The target is the bacterial toxin HicA.

Target sequence: MAQIEKLLAQIENNPKNVKFTDLVKICNHYFGEPRQQGTSHCVYKTPWTGDPRVNIQEKNGKAKVYQVKQVLEAIKKLKEIEEDVEDG

Starting nanobody sequence: QVQLVESGGGMVQPGGSLRLSCAASGFKFSNYWMSWVRRAPGKGPEWVSTINPGGSLKYYADSVKGRFTISRDNAKNTLYLQMNSLKPEDTALYYCARPDGGNIYSVEDLHWGQGTQVTVSS

Backbone model:
């Protein structure tokens, strides 16, 4: 768990230089295995309907920056879900 | 096939503690959100707690928050619920559950174990 928190902090500090494999590790930890998985993209199930969605794609070994930011937003929503979410 | 086997229930006095375990098999445990749900006598199912696949995010019903701790050991395919400061209103059949739907607080669309009885009385 501490290893994932350190990786998450690194991504938060530098979202434009994130290895795709590192983002996969983060997403697998928070959301589980992807419901769609390819060599260059992963689609994850979230516990809410709608946005943010968790889809990540590789570009030259790196994750796309806007998708890194979407993942960070989704993780923030997970951490706050108990307090304000009745999206269903 | 999915199997969930709960254990660790029993009779305790108010203020006591119990630790429930759930042995999981038939699926890749580490890929799934897991929940505890309880059913008090004469009542429908009540969501108690949920934990994310990696085990770093934990969610609790208001009625148990601060007293119960959910945890998981993905290497042993086991889910736990540590119950402290037990009250008579915690008396229920406790189920380990795997939510298959989109709502991690749901008491529907779950795979269930057989349950383990917790009885809190003086």
């Amino acid at each position: 768990m501490a290893q994932i928190e350190k990786l998450l902090a690194q991504i938060e500090n530098n979202p434009k230089n994130v290895k795709f494999t590192d983002l996969v590790k983060i997403c697998n930890h928070y959301f589980g295995e992807p419901r769609q998985q390819g060599t260059s993209h992963c689609v994850y199930k979230t516990p809410w309907t709608g946005d943010p969605r968790v889809n990540i794609q590789e570009k030259n070994g790196k994750a796309k920056v806007y998708q890194v930011k979407q993942v960070l937003e989704a993780i923030k929503k997970l951490k706050e879900i108990e307090e304000d979410v009745e999206d269903g | 096939q999915v199997q969930l086997v709960e254990s660790g229930g029993g009779m305790v006095q108010p203020g006591g503690s119990l630790r429930l375990s759930c042995a999981a098999s038939g699926f890749k445990f580490s890929n799934y959100w897991m929940s505890w749900v309880r059913r008090a006598p004469g009542k429908g199912p009540e969501w108690v707690s949920t934990i994310n696949p990696g085990g770093s995010l934990k969610y609790y019903a208001d009625s148990v928050k601060g007293r119960f701790t959910i945890s998981r050991d993905n290497a042993k395919n086991t889910l736990y619920l540590q119950m402290n400061s037990l009250k008579p209103e915690d008396t229920a059949l406790y189920y380990c559950a795997r939510p298959d739907g989109g709502n991690i607080y749901s008491v529907e669309d779950l795979h269930w174990g057989q349950g383990t009885q917790v009885t809190v009385s003086s």

Every structure and effect described here comes from computational prediction, not from measurement.

## Design 1: p.Ile104Ser

Incorporating p.Ile104Ser is predicted to reduce affinity. In the starting binder, Ile104 of CDR3 (numbering runs sequentially along each chain) rests against the target's Pro47. With serine, the binder cannot be placed reliably, perhaps because a small polar side chain covers the nonpolar proline ring poorly. The starting design remains the current lead.

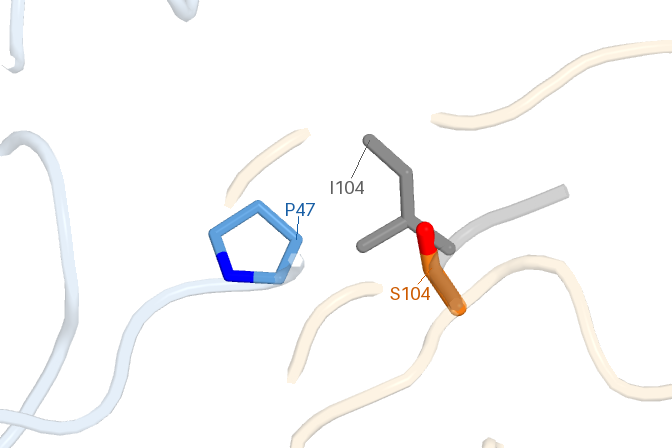
The p.Ile104Ser edit beside target Pro47, with the old side chain gray, the new one orange and the target blue. In every panel, a dashed line is a polar contact in that particular model; the discussion ignores those that don't recur across predictions.

## Design 2: p.Gly102Arg

With p.Gly102Arg, the modelled binder appears to bind more tightly. Glycine at this CDR3 position only grazes the target loop from Lys45 to Trp48. Arginine packs against Pro47 and Trp48 and hydrogen-bonds to the backbone of Thr46 and Trp48, apparently outweighing the positive charge of target Arg35 nearby. Elsewhere, binder Asn31 gains a backbone hydrogen bond with target Glu33, while binder Ser56 loses its packing against target His29. This design becomes the current lead.

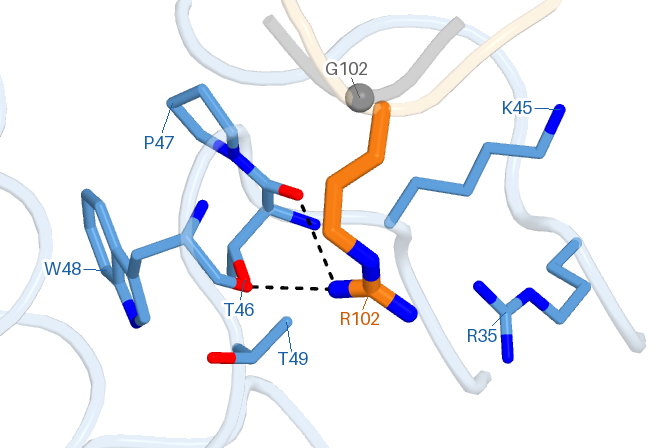
The p.Gly102Arg edit with target Arg35 and Lys45 through Thr49.

## Design 3: p.Asn52Ser

For p.Asn52Ser, predicted affinity worsens sharply. Asn52 in CDR2 hydrogen-bonds to the backbone of target His29, and the serine variant yields no dependable binding geometry. Serine can also donate a hydrogen bond, but it may be too short to reach the same partner. The edit is dropped.

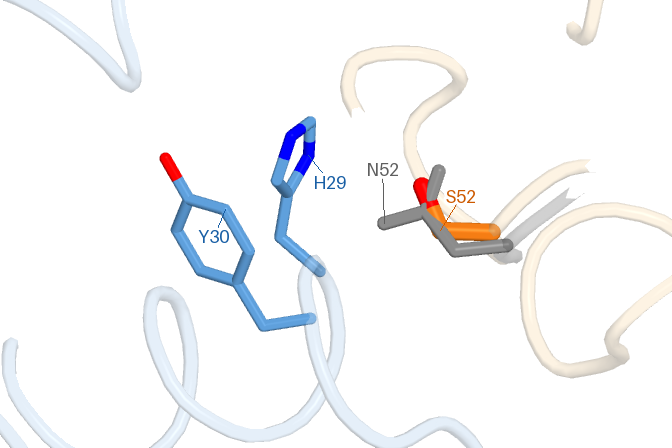
The p.Asn52Ser edit near target His29 and Tyr30.

## Design 4: p.Asn52Met

On making p.Asn52Met, computed binding goes down steeply. Methionine has length but lacks the amide that bonds to target His29, and the binder's placement becomes uncertain. Reach alone seems insufficient here, and the current lead keeps Asn52.

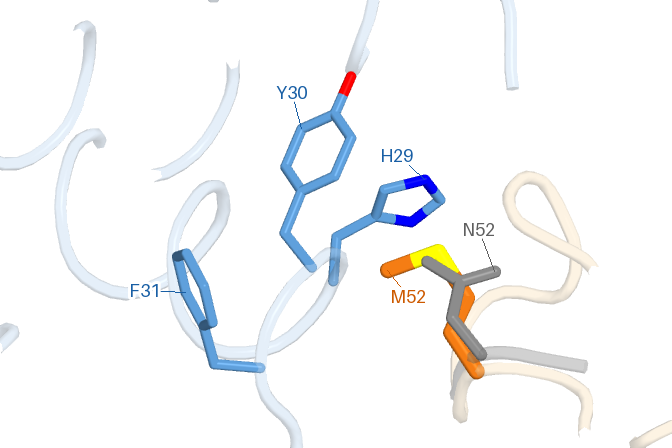
The p.Asn52Met edit with target His29, Tyr30 and Phe31.

## Design 5: p.Trp33Leu

Checked in silico, p.Trp33Leu looks like a major downgrade. In the current lead, Trp33 of CDR1 lies against target Leu78 and hydrogen-bonds to the backbone of target Phe31. Leucine stays hydrophobic but offers neither the broad ring nor its hydrogen-bond donor, which may be why no convincing complex emerges. Trp33 stays.

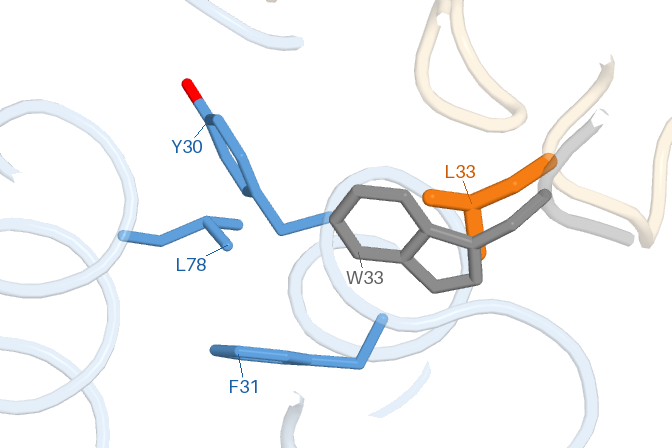
The p.Trp33Leu edit among target Tyr30, Phe31 and Leu78.

## Design 6: p.Gly54Lys

Following p.Gly54Lys, predicted affinity falls far below that of the current lead. Gly54 in CDR2 makes a backbone-to-backbone hydrogen bond with target His29, whereas the lysine variant has no well-defined position on the target. Such a close approach of main chains probably leaves little room for a side chain. Glycine is retained.

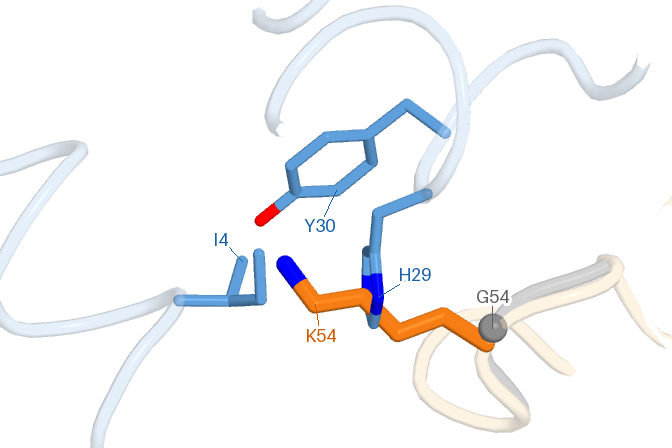
The p.Gly54Lys variant laid onto the earlier design's pose, with target Ile4, His29 and Tyr30.

## Design 7: p.Arg102Gln

Incorporating p.Arg102Gln is expected to leave affinity about the same. Glutamine still touches target Pro47 but gives up arginine's backbone hydrogen bonds and its contact with target Trp48. It also removes a positive charge from beside target Arg35, so losses and relief may roughly cancel. The current lead keeps Arg102.

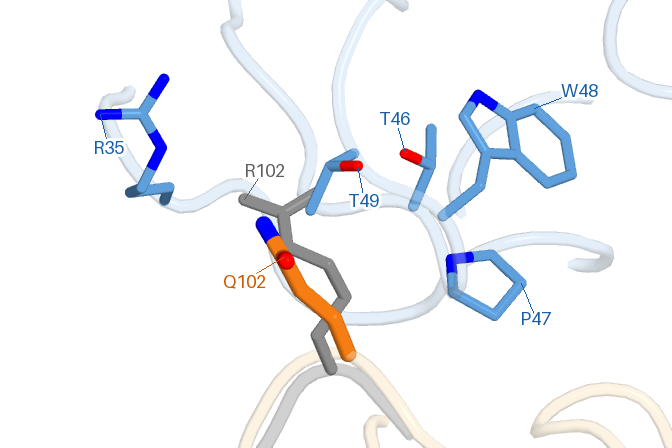
The p.Arg102Gln edit with target Arg35 and Thr46 through Thr49.

## Design 8: p.Gly54Thr

With p.Gly54Thr, the binder is predicted to bind far less tightly. The backbone pairing with target His29 gives way to an uncertain arrangement. Threonine is much shorter than lysine, but it branches right beside the backbone and could still crowd the contact or distort CDR2. The edit is set aside.

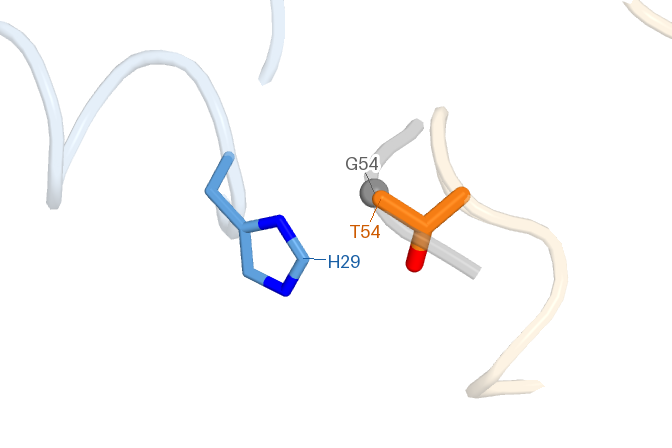
The p.Gly54Thr edit next to target His29.

## Design 9: p.Pro53Gly

For p.Pro53Gly, computed affinity worsens greatly. Pro53 in CDR2 sits against target Phe31 and Gly32, and without it no reliable pose is found. Glycine removes the ring's packing surface and frees the backbone, plausibly unsettling binder Asn52 and Gly54 on either side. Proline stays.

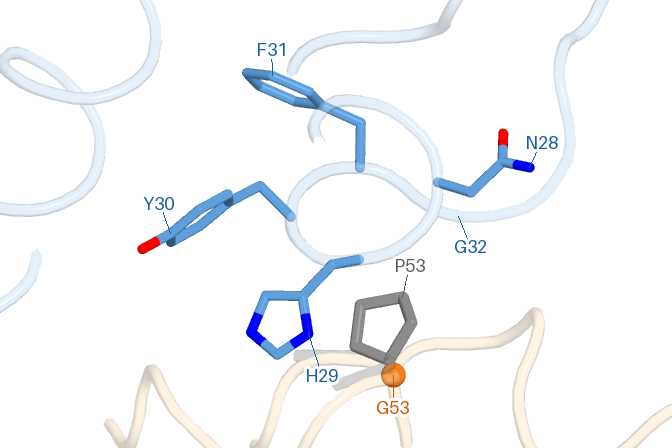
The p.Pro53Gly variant laid onto the earlier design's pose, with target Asn28 through Gly32.

## Design 10: p.Asn52Ile

After p.Asn52Ile, predicted binding stays roughly put. Isoleucine trades the hydrogen bond to target His29 for packing against target Tyr30. Binder Lys65 gains contact with target Val85 as binder Trp47 loses it, and binder Pro53 slips off target Phe31.

Set beside serine and methionine, this suggests that a compact, branched hydrophobe can make up for the missing hydrogen bond through fit. With no net gain, the current lead keeps Asn52.

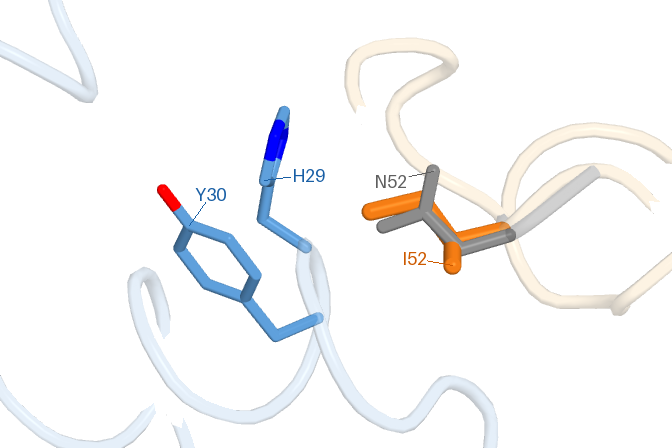
The p.Asn52Ile edit beside target His29 and Tyr30.

## Design 11: p.Arg102Lys

In silico, p.Arg102Lys looks like a downgrade. Lysine makes no lasting contact with the target loop that arginine engages, and binder Trp47 loses touch with target Val85. Positive charge alone is apparently not what helps; arginine's flat guanidinium group may offer a better surface for packing and bonding. Arg102 remains.

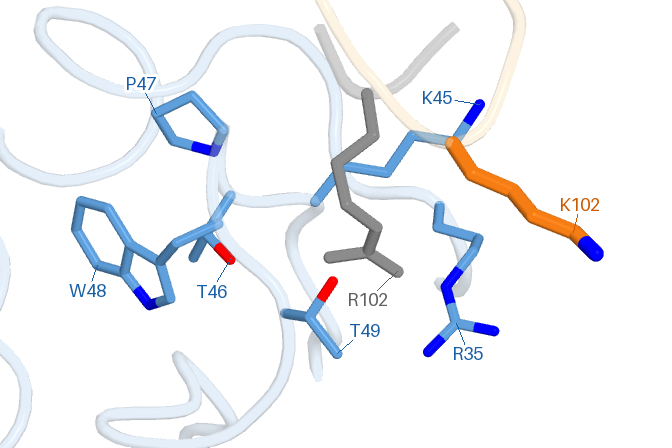
The p.Arg102Lys edit with target Arg35 and Lys45 through Thr49.

## Design 12: p.Asn31Gly

Following p.Asn31Gly, predicted affinity increases over the current lead. This CDR1 position loses its packing against target Glu33 but keeps the backbone hydrogen bond, which needs no side chain. Binder Lys28 now lies against Glu33 and forms a salt bridge with it, and binder Asn52 gains a hydrogen bond to the backbone of target Tyr30.

Removing asparagine may clear the way for a better partner for the glutamate. The current lead now carries p.Asn31Gly/p.Gly102Arg.

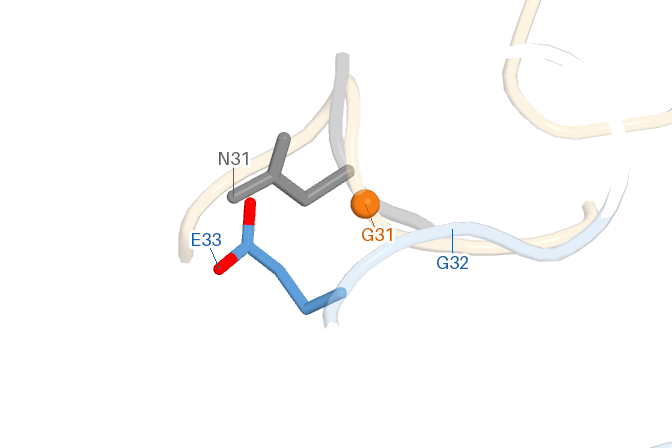
The p.Asn31Gly edit beside target Gly32 and Glu33.

## Design 13: p.Gly101Glu

Incorporating p.Gly101Glu is predicted to reduce affinity. Gly101 in CDR3 only brushes target Lys45, while glutamate packs against it and forms a salt bridge. However, binder Asn52 loses its bond to target Tyr30, and binder Pro53 its contact with target Phe31. The local gain may come at the expense of CDR2's fit, and the edit is not kept.

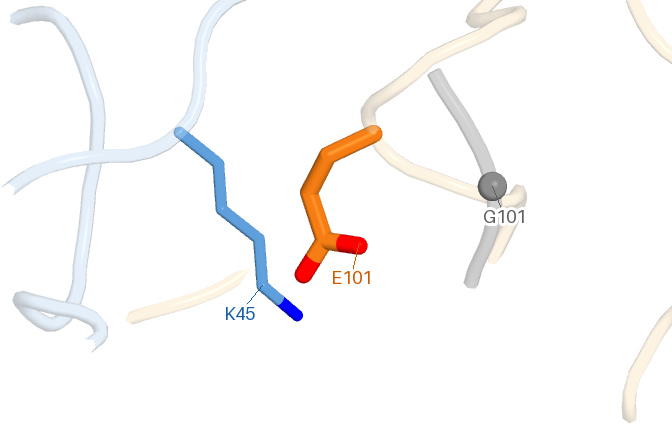
The p.Gly101Glu edit near target Lys45, with the old binder laid onto the new pose.

## Design 14: p.Gly101Asp

With p.Gly101Asp, the modelled binder appears to bind less tightly. Aspartate also packs and pairs with target Lys45, this time with no losses elsewhere, so the contacts do not explain the result. For both acids, the cost of shedding water or losing glycine's flexibility might exceed the value of the salt bridge. Gly101 stays.

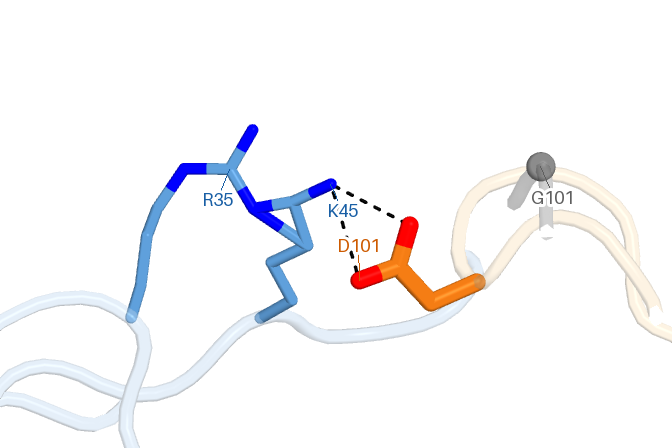
The p.Gly101Asp edit with target Arg35 and Lys45.

## Design 15: p.Gly54Leu

For p.Gly54Leu, predicted affinity worsens severely. Where glycine bonds to the backbone of target His29, leucine leaves the complex unresolved. Charged, polar and hydrophobic replacements have now fared alike, pointing to a need for glycine's small size or backbone freedom. The current lead is unchanged.

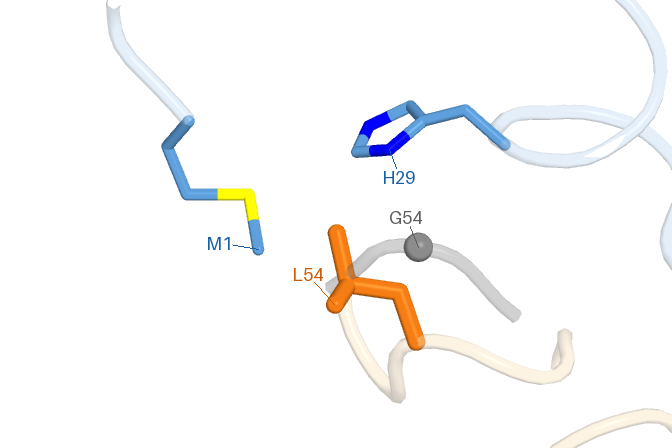
The p.Gly54Leu edit near target Met1 and His29.

## Design 16: p.Pro99Asn

On making p.Pro99Asn, computed binding goes up. Neither residue at this CDR3 position touches the target consistently, but Lys65 in the binder's framework gains packing and a hydrogen bond to the backbone at target Val85. The effect is presumably indirect: releasing proline's constraint may let the binder settle differently. The edit joins the current lead.

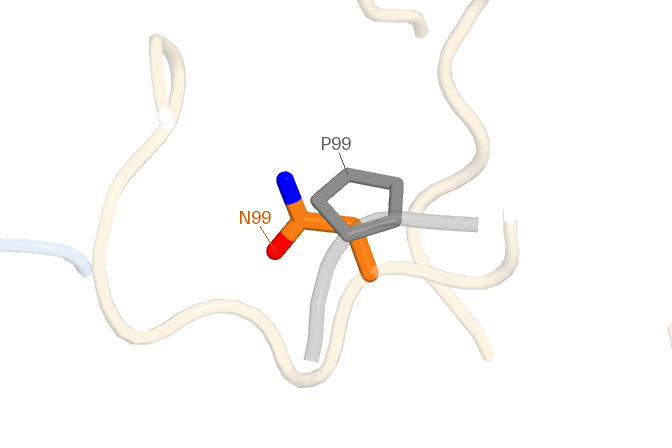
The p.Pro99Asn edit, with no target residue close enough to draw.

## Design 17: p.Trp33Phe

Checked in silico, p.Trp33Phe looks like a wash. On the target, phenylalanine keeps contact with Leu78, loses Pro47 and packs against Phe31 instead of hydrogen-bonding to it. Binder Leu57 gains contact with target Lys79, while binder Lys58 and Lys65 let go of target Glu82 and Val85, respectively.

Given leucine's result, an aromatic ring seems to matter more here than the hydrogen bond. The current lead keeps Trp33.

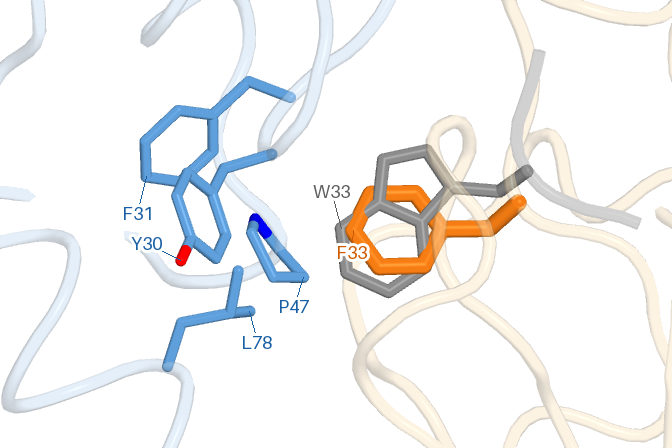
The p.Trp33Phe edit among target Tyr30, Phe31, Pro47 and Leu78.

## Design 18: p.Arg102Leu

Following p.Arg102Leu, predicted affinity is about level with the current lead. In that lead, Arg102 no longer shows its earlier loop contacts and instead sits near the like-charged target Lys45. Leucine removes the charge and packs against that lysine, yet brings no clear benefit. The position appears to accept several chemistries, and arginine is retained.

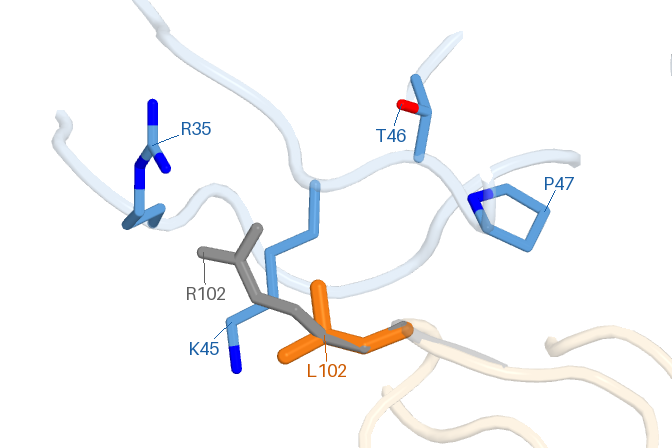
The p.Arg102Leu edit with target Arg35, Lys45, Thr46 and Pro47.

## Design 19: p.Ser56Gln

Incorporating p.Ser56Gln is expected to reduce affinity. Ser56 in CDR2 hydrogen-bonds to target His29, whereas the longer glutamine lies against target Ile4 and Tyr30. Binder Lys65 also loses its hydrogen bond to target Val85. The new packing seems not to repay the lost bonds, so serine stays.

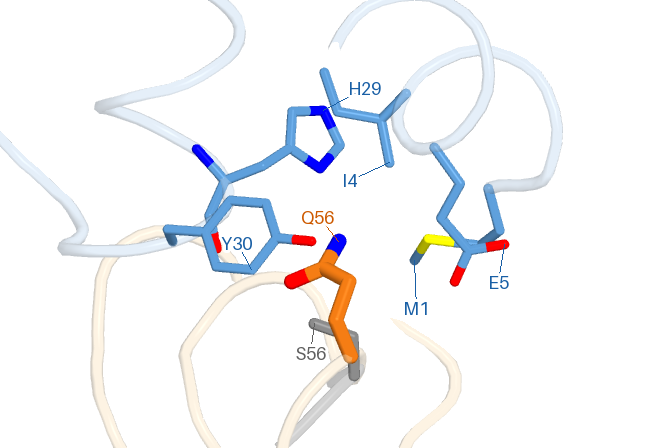
The p.Ser56Gln edit with target residues including Ile4, His29 and Tyr30.

## The resulting binder

The best design overall is design 16, carrying p.Asn31Gly/p.Pro99Asn/p.Gly102Arg. It has a confidently modelled interface and is predicted to bind far better than the start.

Final sequence: QVQLVESGGGMVQPGGSLRLSCAASGFKFSGYWMSWVRRAPGKGPEWVSTINPGGSLKYYADSVKGRFTISRDNAKNTLYLQMNSLKPEDTALYYCARNDGRNIYSVEDLHWGQGTQVTVSS

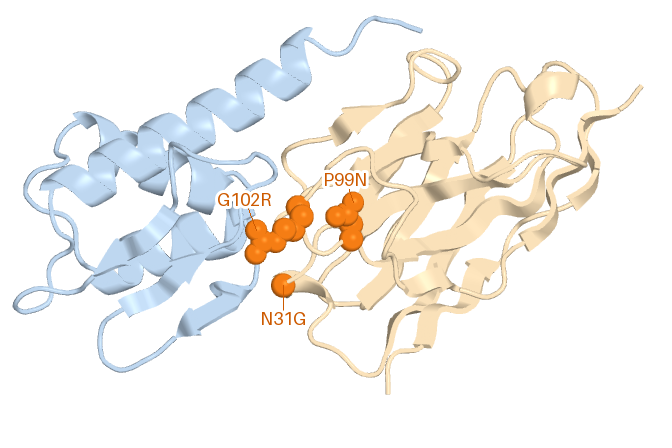
The whole final complex, with the target pale blue, the binder pale orange and side chains that differ from the start as orange spheres.

## What HicA wants from a binder

The predictions favor a close fit of CDR1 and CDR2 along target His29 to Glu33, much of it against backbone. On the binder, that means Pro53, Gly54, an aromatic residue at 33, asparagine or isoleucine at 52, and a short hydrogen-bonding serine at 56. Glycine is preferred to asparagine at 31, possibly because it lets binder Lys28 pair with target Glu33.

Binder Leu57, Lys58, Tyr59 and Lys65 extend the modelled interface along target Leu78 to Glu86, though no edit tests them. In CDR3, the predictions favor hydrophobic Ile104 against target Pro47 and Ile81, and asparagine over proline at 99. At 102, arginine outperforms glycine and lysine, with glutamine and leucine each about matching it.

The predictions argue most strongly against bulk at binder position 54, glycine at 53, leucine at 33, and serine or methionine at 52. They also disfavor acidic residues at 101, even though these form a salt bridge with target Lys45.